# Designing a minibinder against a Leptospira PH domain-containing protein

The target is a PH domain-containing protein from Leptospira, possibly a single domain of it.

Target sequence: MLTSENVKTQIWTLTKSYSNVNIKLLYTYFPAFNHLHELLLENEVVKGNCFGNIEDPNQKFRNGKWLIECMNQRLLFLQKASLLFDLQHFDVKFKDLKSIETKVGWFFAEMNLQTISSIIRIFHIGKKDFKFFIIALNALISIL

Starting binder: HMKKEEEKTKTEFINGYRVVTTTDFVDGVEVLKITEIFRKDNKLIYESIKKDGKETTTQWEPFDLTQN

The predicted pose of the binder on its target:
């Protein structure tokens, strides 16, 4: 059974080796984490975690940082800016991906996801988190 | 050996294959390009490495990216 504490333990395990921010502060700064356990399937495990902005010229996606969770068979995107904003979330299943393009520059990373019906560009991704996130993503898509 | 400033990676799923292209840049100039093709069972079947204007290609088995 997936509980809030089980998911918190998974996030802590993922982040403790490369982040100086303790798990309590992470949950305080990103309130969408408190909803993550509600969105996971019973057999899902968080394999990677990063943060980024979604490019949205049509104002379809909320501004600001999104949580991006690499799960067993999908990417899960979550955003909750404050107590005044509803949780916004969506997923991208690996089976629906046509291509993935990543760019790691001096300061930030970017990730472009192409599906049959859409292109999702994520930018201003922190490089430390992304390093581990992309290793997990690549491992999972290699066994599709 | 110069320190890379930017790395681009593109993964495409074409005709049941996974095609991965990695390109490294220094001062906006491509210094390394690797193209890899994997079967559905994740076996590497093609590799191309382009470095310093020279390209070395290895193909372990035939494939066709244009079918279907």
């Amino acid at each position: 059974m997936l509980t809030s504490e089980n998911v918190k333990t998974q996030i802590w395990t993922l982040t403790k080796s490369y982040s100086n921010v303790n798990i309590k502060l992470l949950y305080t700064y990103f309130p969408a984490f408190n909803h993550l356990h509600e969105l996971l399937l019973e057999n899902e495990v968080v394999k990677g975690n990063c943060f980024g902005n979604i490019e949205d010229p049509n104002q379809k996606f909320r501004n600001g940082k999104w949580l991006i969770e690499c799960m067993n068979q999908r990417l899960l995107f979550l955003q909750k800016a404050s107590l005044l904003f509803d949780l916004q979330h969506f997923d991208v299943k690996f089976k629906d991906l046509k291509s993935i393009e990543t760019k790691v520059g001096w300061f930030f990373a970017e990730m472009n996801l192409q599906t049959i019906s859409s292109i999702i560009r994520i930018f201003h991704i922190g490089k430390k988190d992304f390093k581990f996130f992309i290793i997990a993503l690549n491992a999972l898509i290699s066994i599709l | 050996h110069m320190k890379k400033e930017e790395e681009k990676t593109k993964t495409e799923f074409i005709n049941g294959y996974r095609v991965v292209t990695t390109t490294d840049f220094v001062d906006g100039v491509e210094v390394l390009k690797i193209t890899e093709i994997f079967r559905k069972d994740n076996k590497l079947i093609y590799e191309s490495i382009k470095k310093d204007g020279k390209e070395t290609t290895t193909q372990w088995e035939p494939f066709d990216l244009t079918q279907n």

All structures and outcomes below are a model's predictions, not measurements, and real binding may differ.

## The N-terminal loop

Trial 1 was E5M. The binder's E5 sat in a loop, grazing the target's V104, G105 and W106. The modelled interface was likely about as good as that of the starting design, which remained the current lead. Methionine only grazed the same residues, so its hydrophobic side chain probably found little to bury against, although the binder's E6 gained contact with the target's G105.

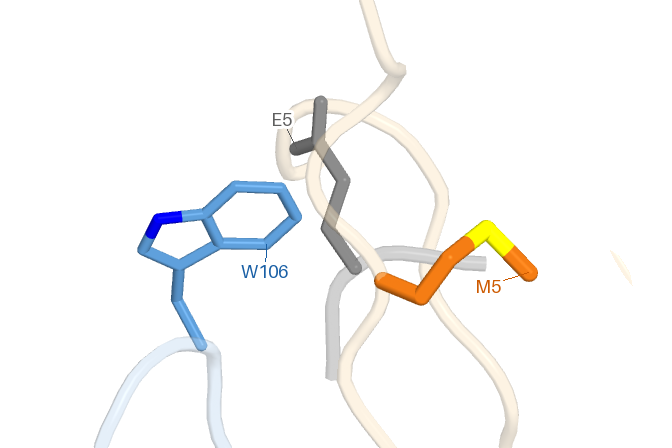
E5M near the target's W106, with the old side chain in gray, the new one in orange and target residues in blue. In every panel, a dashed line is a polar contact in that particular model; the text follows the consensus of the predictions, so the two can differ.

Trial 2 replaced the same loosely placed glutamate with leucine, E5L. In silico, affinity was on par with the current lead, and the swap was dropped. Leucine also stayed at the fringe. The binder's M2 reached the target's W106, and E6 traded packing on the target's K103 for G105, apparently to no net effect.

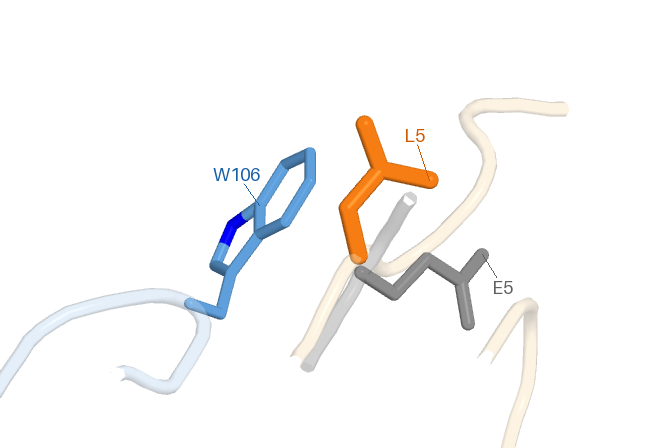
E5L beside the target's W106.

## The first strand and the loop leading into it

Trial 3 was F13Y. The binder's F13 packed against the target's L97 and I141 while hydrogen bonding, backbone to backbone, with K98. Predicted affinity turned out far lower, and the model could not place the binder reliably. Tyrosine adds only a hydroxyl, which suggests that this hydrophobic patch had no room or no partner for a polar tip.

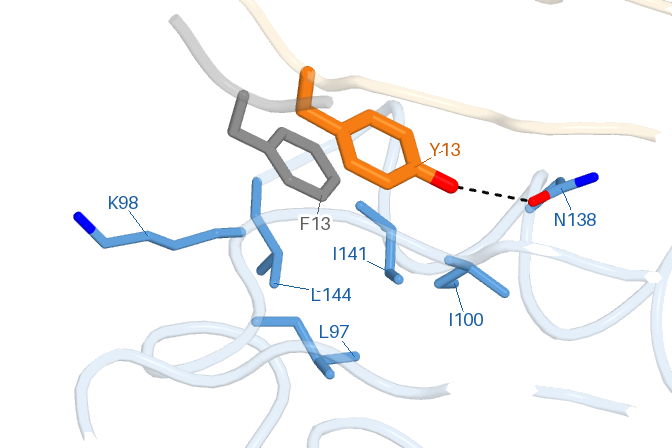
F13Y among the target's L97, K98, I100, N138, I141 and L144.

Trial 4, K10E, reversed the charge of a strand residue that lay against the target's E101. The modelled interface was likely much worse than the current lead's. No dependable binding arrangement emerged, and repulsion between the two glutamates is a plausible cause.

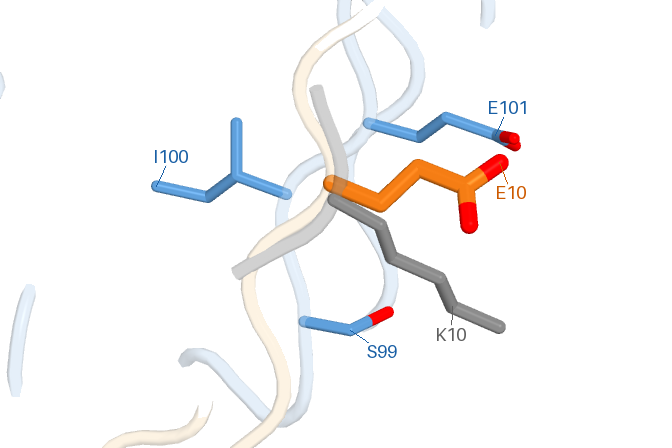
K10E by the target's S99, I100 and E101, with the variant laid onto the earlier design's pose.

Trial 5 was F13I, at the ring resting on the target's L97 and I141. Computed affinity declined sharply, and the binder's placement was uncertain. Being hydrophobic was apparently not enough: a shorter, β-branched side chain may fail to fill the space occupied by a flat ring.

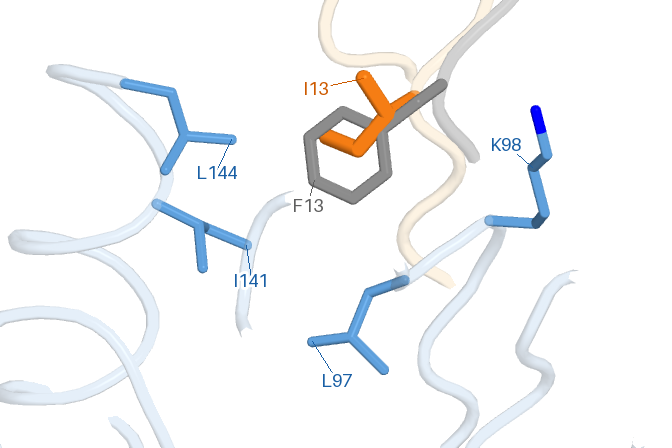
F13I with the target's L97, K98, I141 and L144.

Trial 6 was T9V. The binder's T9 met the target through a backbone hydrogen bond with T102. Predicted affinity came out higher, and this variant became the current lead. Valine kept the same bond, so the contacts did not explain the gain. Both residues are β-branched and suit a strand, and any advantage of a methyl over a hydroxyl may have depended on the surrounding sequence.

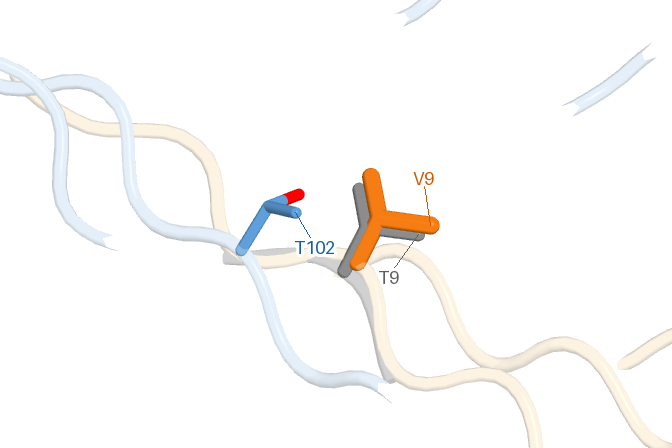
T9V opposite the target's T102.

Trial 7 was E5P, at a loop glutamate that now leaned on the target's W106. The modelled interface was likely equal to the current lead's, so E5 stayed. Proline also rested on W106, joined by the binder's M2 and K4. Extra contact with that tryptophan seemed to be worth little.

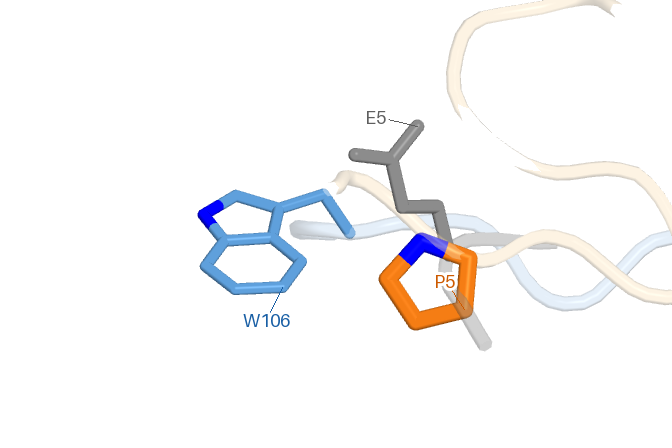
E5P next to the target's W106.

Trial 8, K10L, replaced the lysine lying against the target's E101. In silico, affinity improved, and the current lead now carried T9V and K10L. Leucine packed against E101 too, so a positive charge was evidently not required. Taken with K10E, this suggests that the site favored nonpolar packing along the glutamate's carbon chain and rejected a second negative charge.

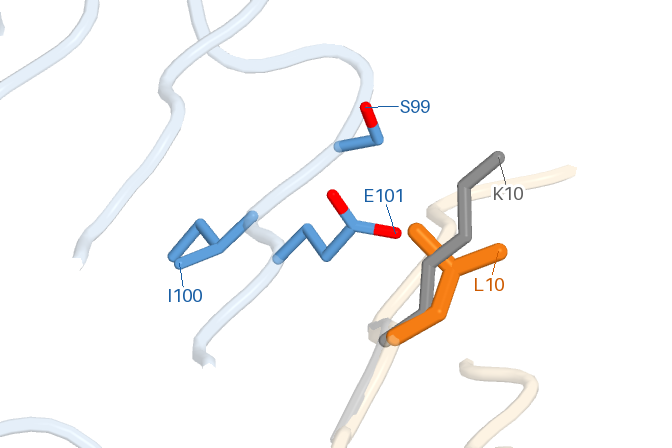
K10L across from the target's S99, I100 and E101.

Trial 9 was E6Y. The binder's E6, at the start of the strand, only brushed the target's V104 and G105. Expected affinity was essentially unchanged, and the swap was left out. Tyrosine settled against the target's K103, V104 and G105, but the binder's E5 lost contact with W106, and F13 with L144. Those gains and losses may have cancelled.

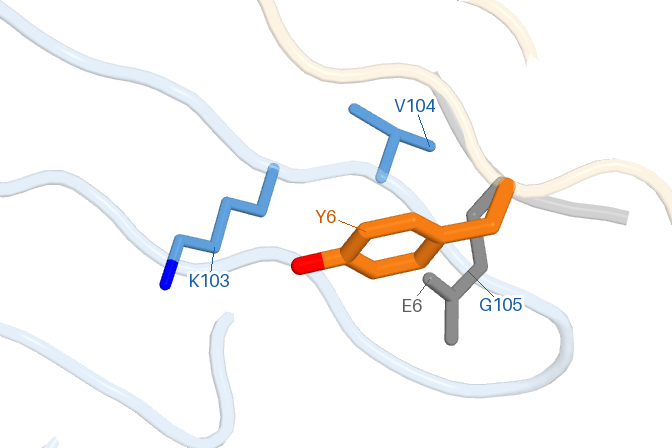
E6Y along the target's K103, V104 and G105.

Trial 10, E12R, changed a strand residue in glancing contact with the target's K98 and S99. The modelled interface was likely on a level with the current lead's, which kept E12. Arginine was just as detached, which probably explains why a charge reversal mattered so little here and so much at position 10.

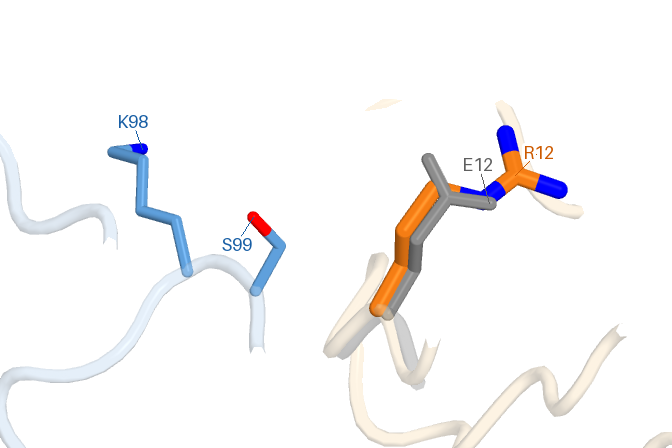
E12R near the target's K98 and S99.

Trial 11 tried E5P again, this time with L10 present and E5 still resting on the target's W106. Computed affinity improved, and the swap joined T9V and K10L in the current lead. Proline itself only skimmed the target's K103, V104 and G105, but the binder's M2 now packed against K103, G105 and A109. By restricting the backbone, proline may have steered M2 onto that surface. Since the same swap was neutral in trial 7, its benefit appeared to depend on context.

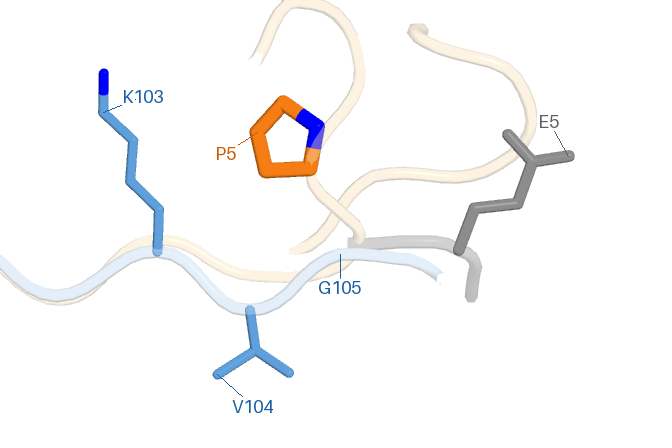
E5P by the target's K103, V104 and G105, with the old binder laid onto the new pose.

## The helix contacts and the neighboring strand

Trial 12 was R18N. The binder's R18, on its second strand, packed against S142 in a target helix. Predicted affinity fell far below the current lead's. The shorter asparagine hardly reached S142, and the binder's M2 lost its hold on the target's K103, G105 and A109. New contacts from the binder's K4 to W106, and from F13 to K98 and S99, did not compensate. Arginine's reach may have helped seat the whole binder.

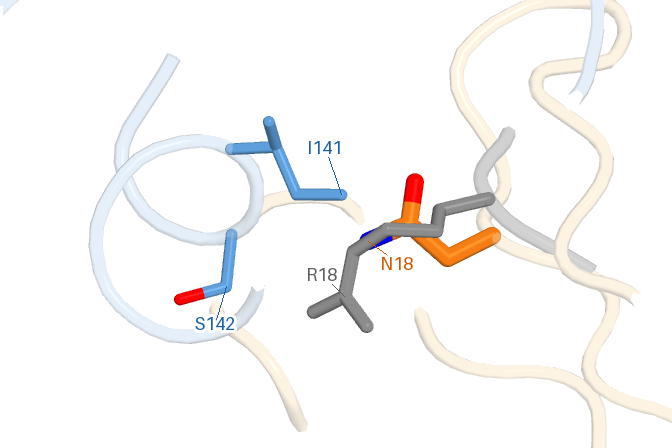
R18N facing the target's I141 and S142.

Trial 13, R18K, kept a positive charge on the residue packed against the target's S142. The modelled interface was likely worse than the current lead's, so R18 stayed. Lysine hydrogen bonded to S142, but the binder's F13 lost its packing on the target's L97. Length and charge may have preserved part of arginine's role without reproducing the fit of its flat guanidinium group.

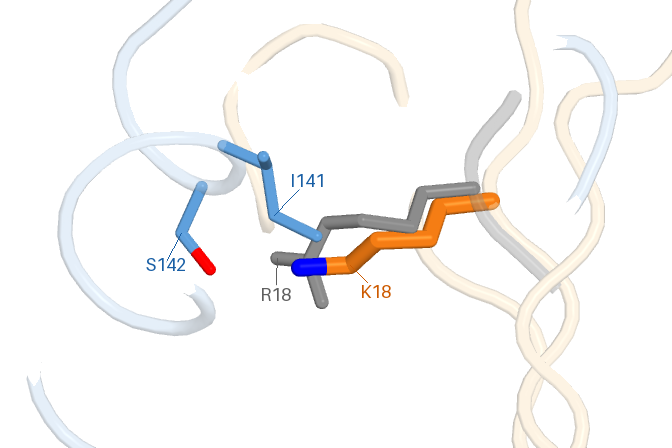
R18K with the target's I141 and S142.

Trial 14 was V9T, a reversal of the earlier swap at the residue whose backbone paired with the target's T102. In silico, affinity was on par with the current lead, which retained valine. The backbone bond persisted, and the binder's F13 added packing on the target's K98. Valine's earlier advantage did not show with P5 and L10 present, and the contacts gave no clear reason.

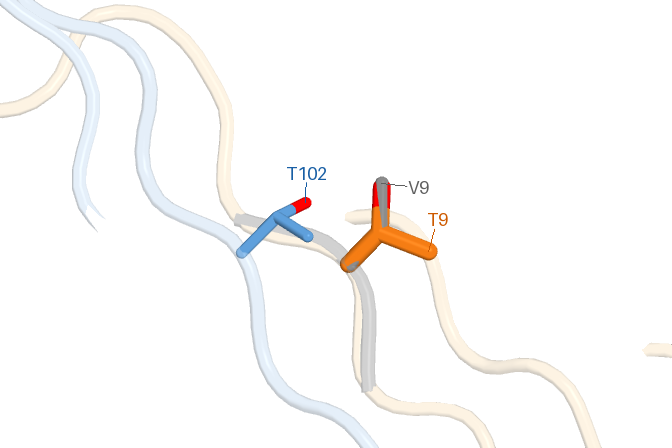
V9T opposite the target's T102.

Trial 15 was R18W, again at the arginine lying against the target's S142. Predicted affinity turned out far lower, and the model found no convincing way to dock the variant. A bulky, rigid indole probably could not follow arginine's path, and it also removed the charge.

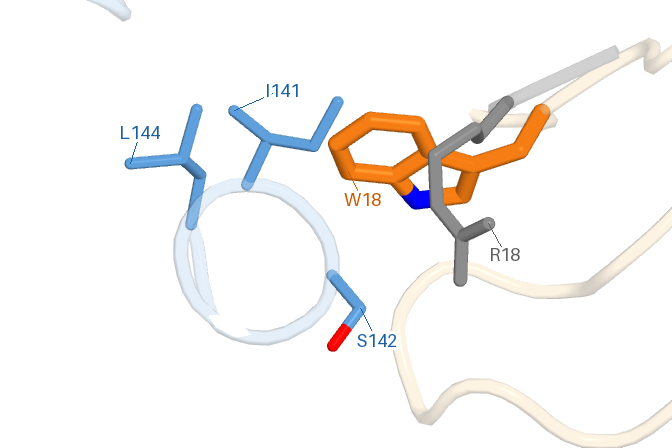
R18W near the target's I141, S142 and L144.

Trial 16, F13K, replaced the ring packed on the target's L97 and I141. The modelled interface was likely far worse than the current lead's, with no trustworthy placement of the binder. Burying a charge against these hydrophobic residues would be costly. Together with tyrosine and isoleucine, this pointed to a need for both phenylalanine's shape and its nonpolar character.

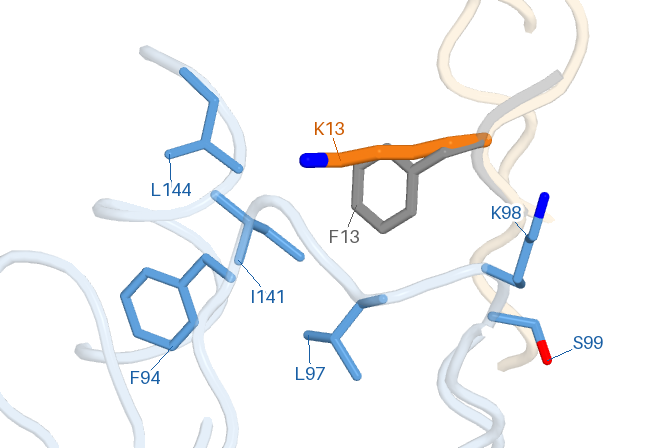
F13K among the target's F94, L97, K98, S99, I141 and L144, with the variant laid onto the earlier design's pose.

Trial 17 was N42L, in a binder loop where asparagine packed against the target's S142. Computed affinity declined steeply, and N42 was kept. Leucine still touched S142, but the binder's M2 left the target's K103, G105 and A109 and, along with P5, moved onto W106. Asparagine may have suited the polar serine or supported the loop's shape, though the local contacts did not explain the distant shift.

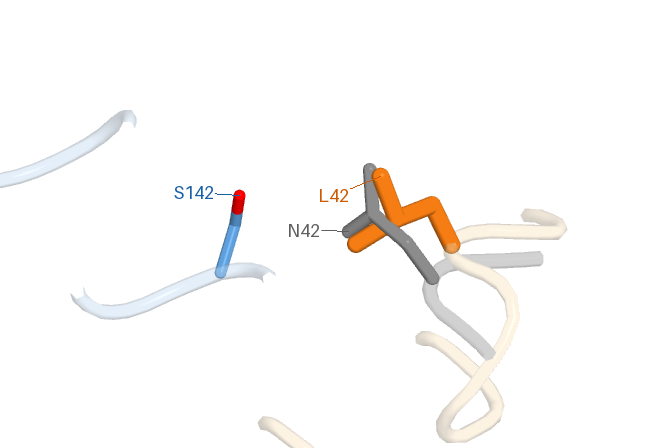
N42L beside the target's S142.

## The whole interface

The best design overall came from trial 11 and carried E5P, T9V and K10L. It was predicted to bind far better than the starting design, with a confidently modelled interface.

Final binder: HMKKPEEKVLTEFINGYRVVTTTDFVDGVEVLKITEIFRKDNKLIYESIKKDGKETTTQWEPFDLTQN

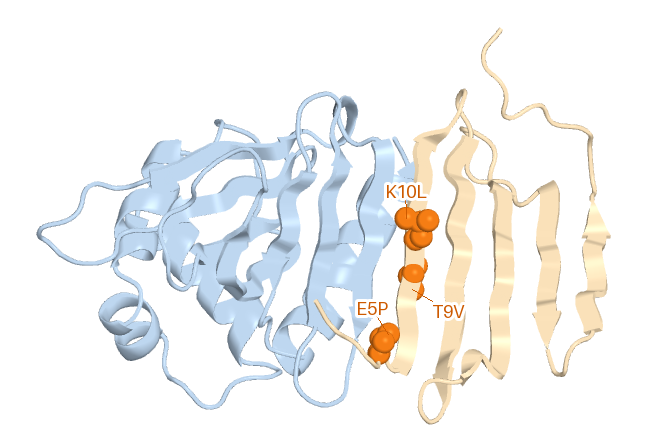
The final complex, with the target in pale blue, the binder in pale orange and the side chains that differ from the start as orange spheres.

The predictions favored a binder that paired strand to strand with this target. The binder's E6 and E7 made backbone hydrogen bonds with the target's V104, V9 with T102, T11 with I100, and F13 with K98, while K8 packed against the target's K103.

At one end of that strand, the model preferred phenylalanine at binder position 13, against the target's L97 and I141. Nearby, it favored a long, positive arginine at 18 and a small, polar asparagine at 42, both against the target's S142. Mid-strand, leucine at 10 suited the target's E101, and either β-branched residue, valine or threonine, served at 9 in the final context. At the other end, proline at 5 accompanied a pose in which M2 packed on the target's K103, V104, G105, A109 and E110, with a backbone hydrogen bond to E110.

The predictions argued against a negative charge at 10, a polar, charged or smaller substitute at 13, a short or bulky residue at 18 (even lysine fell short), and leucine at 42. Methionine or leucine at 5, tyrosine at 6, arginine at 12 and extra contact with the target's W106 brought no expected gain.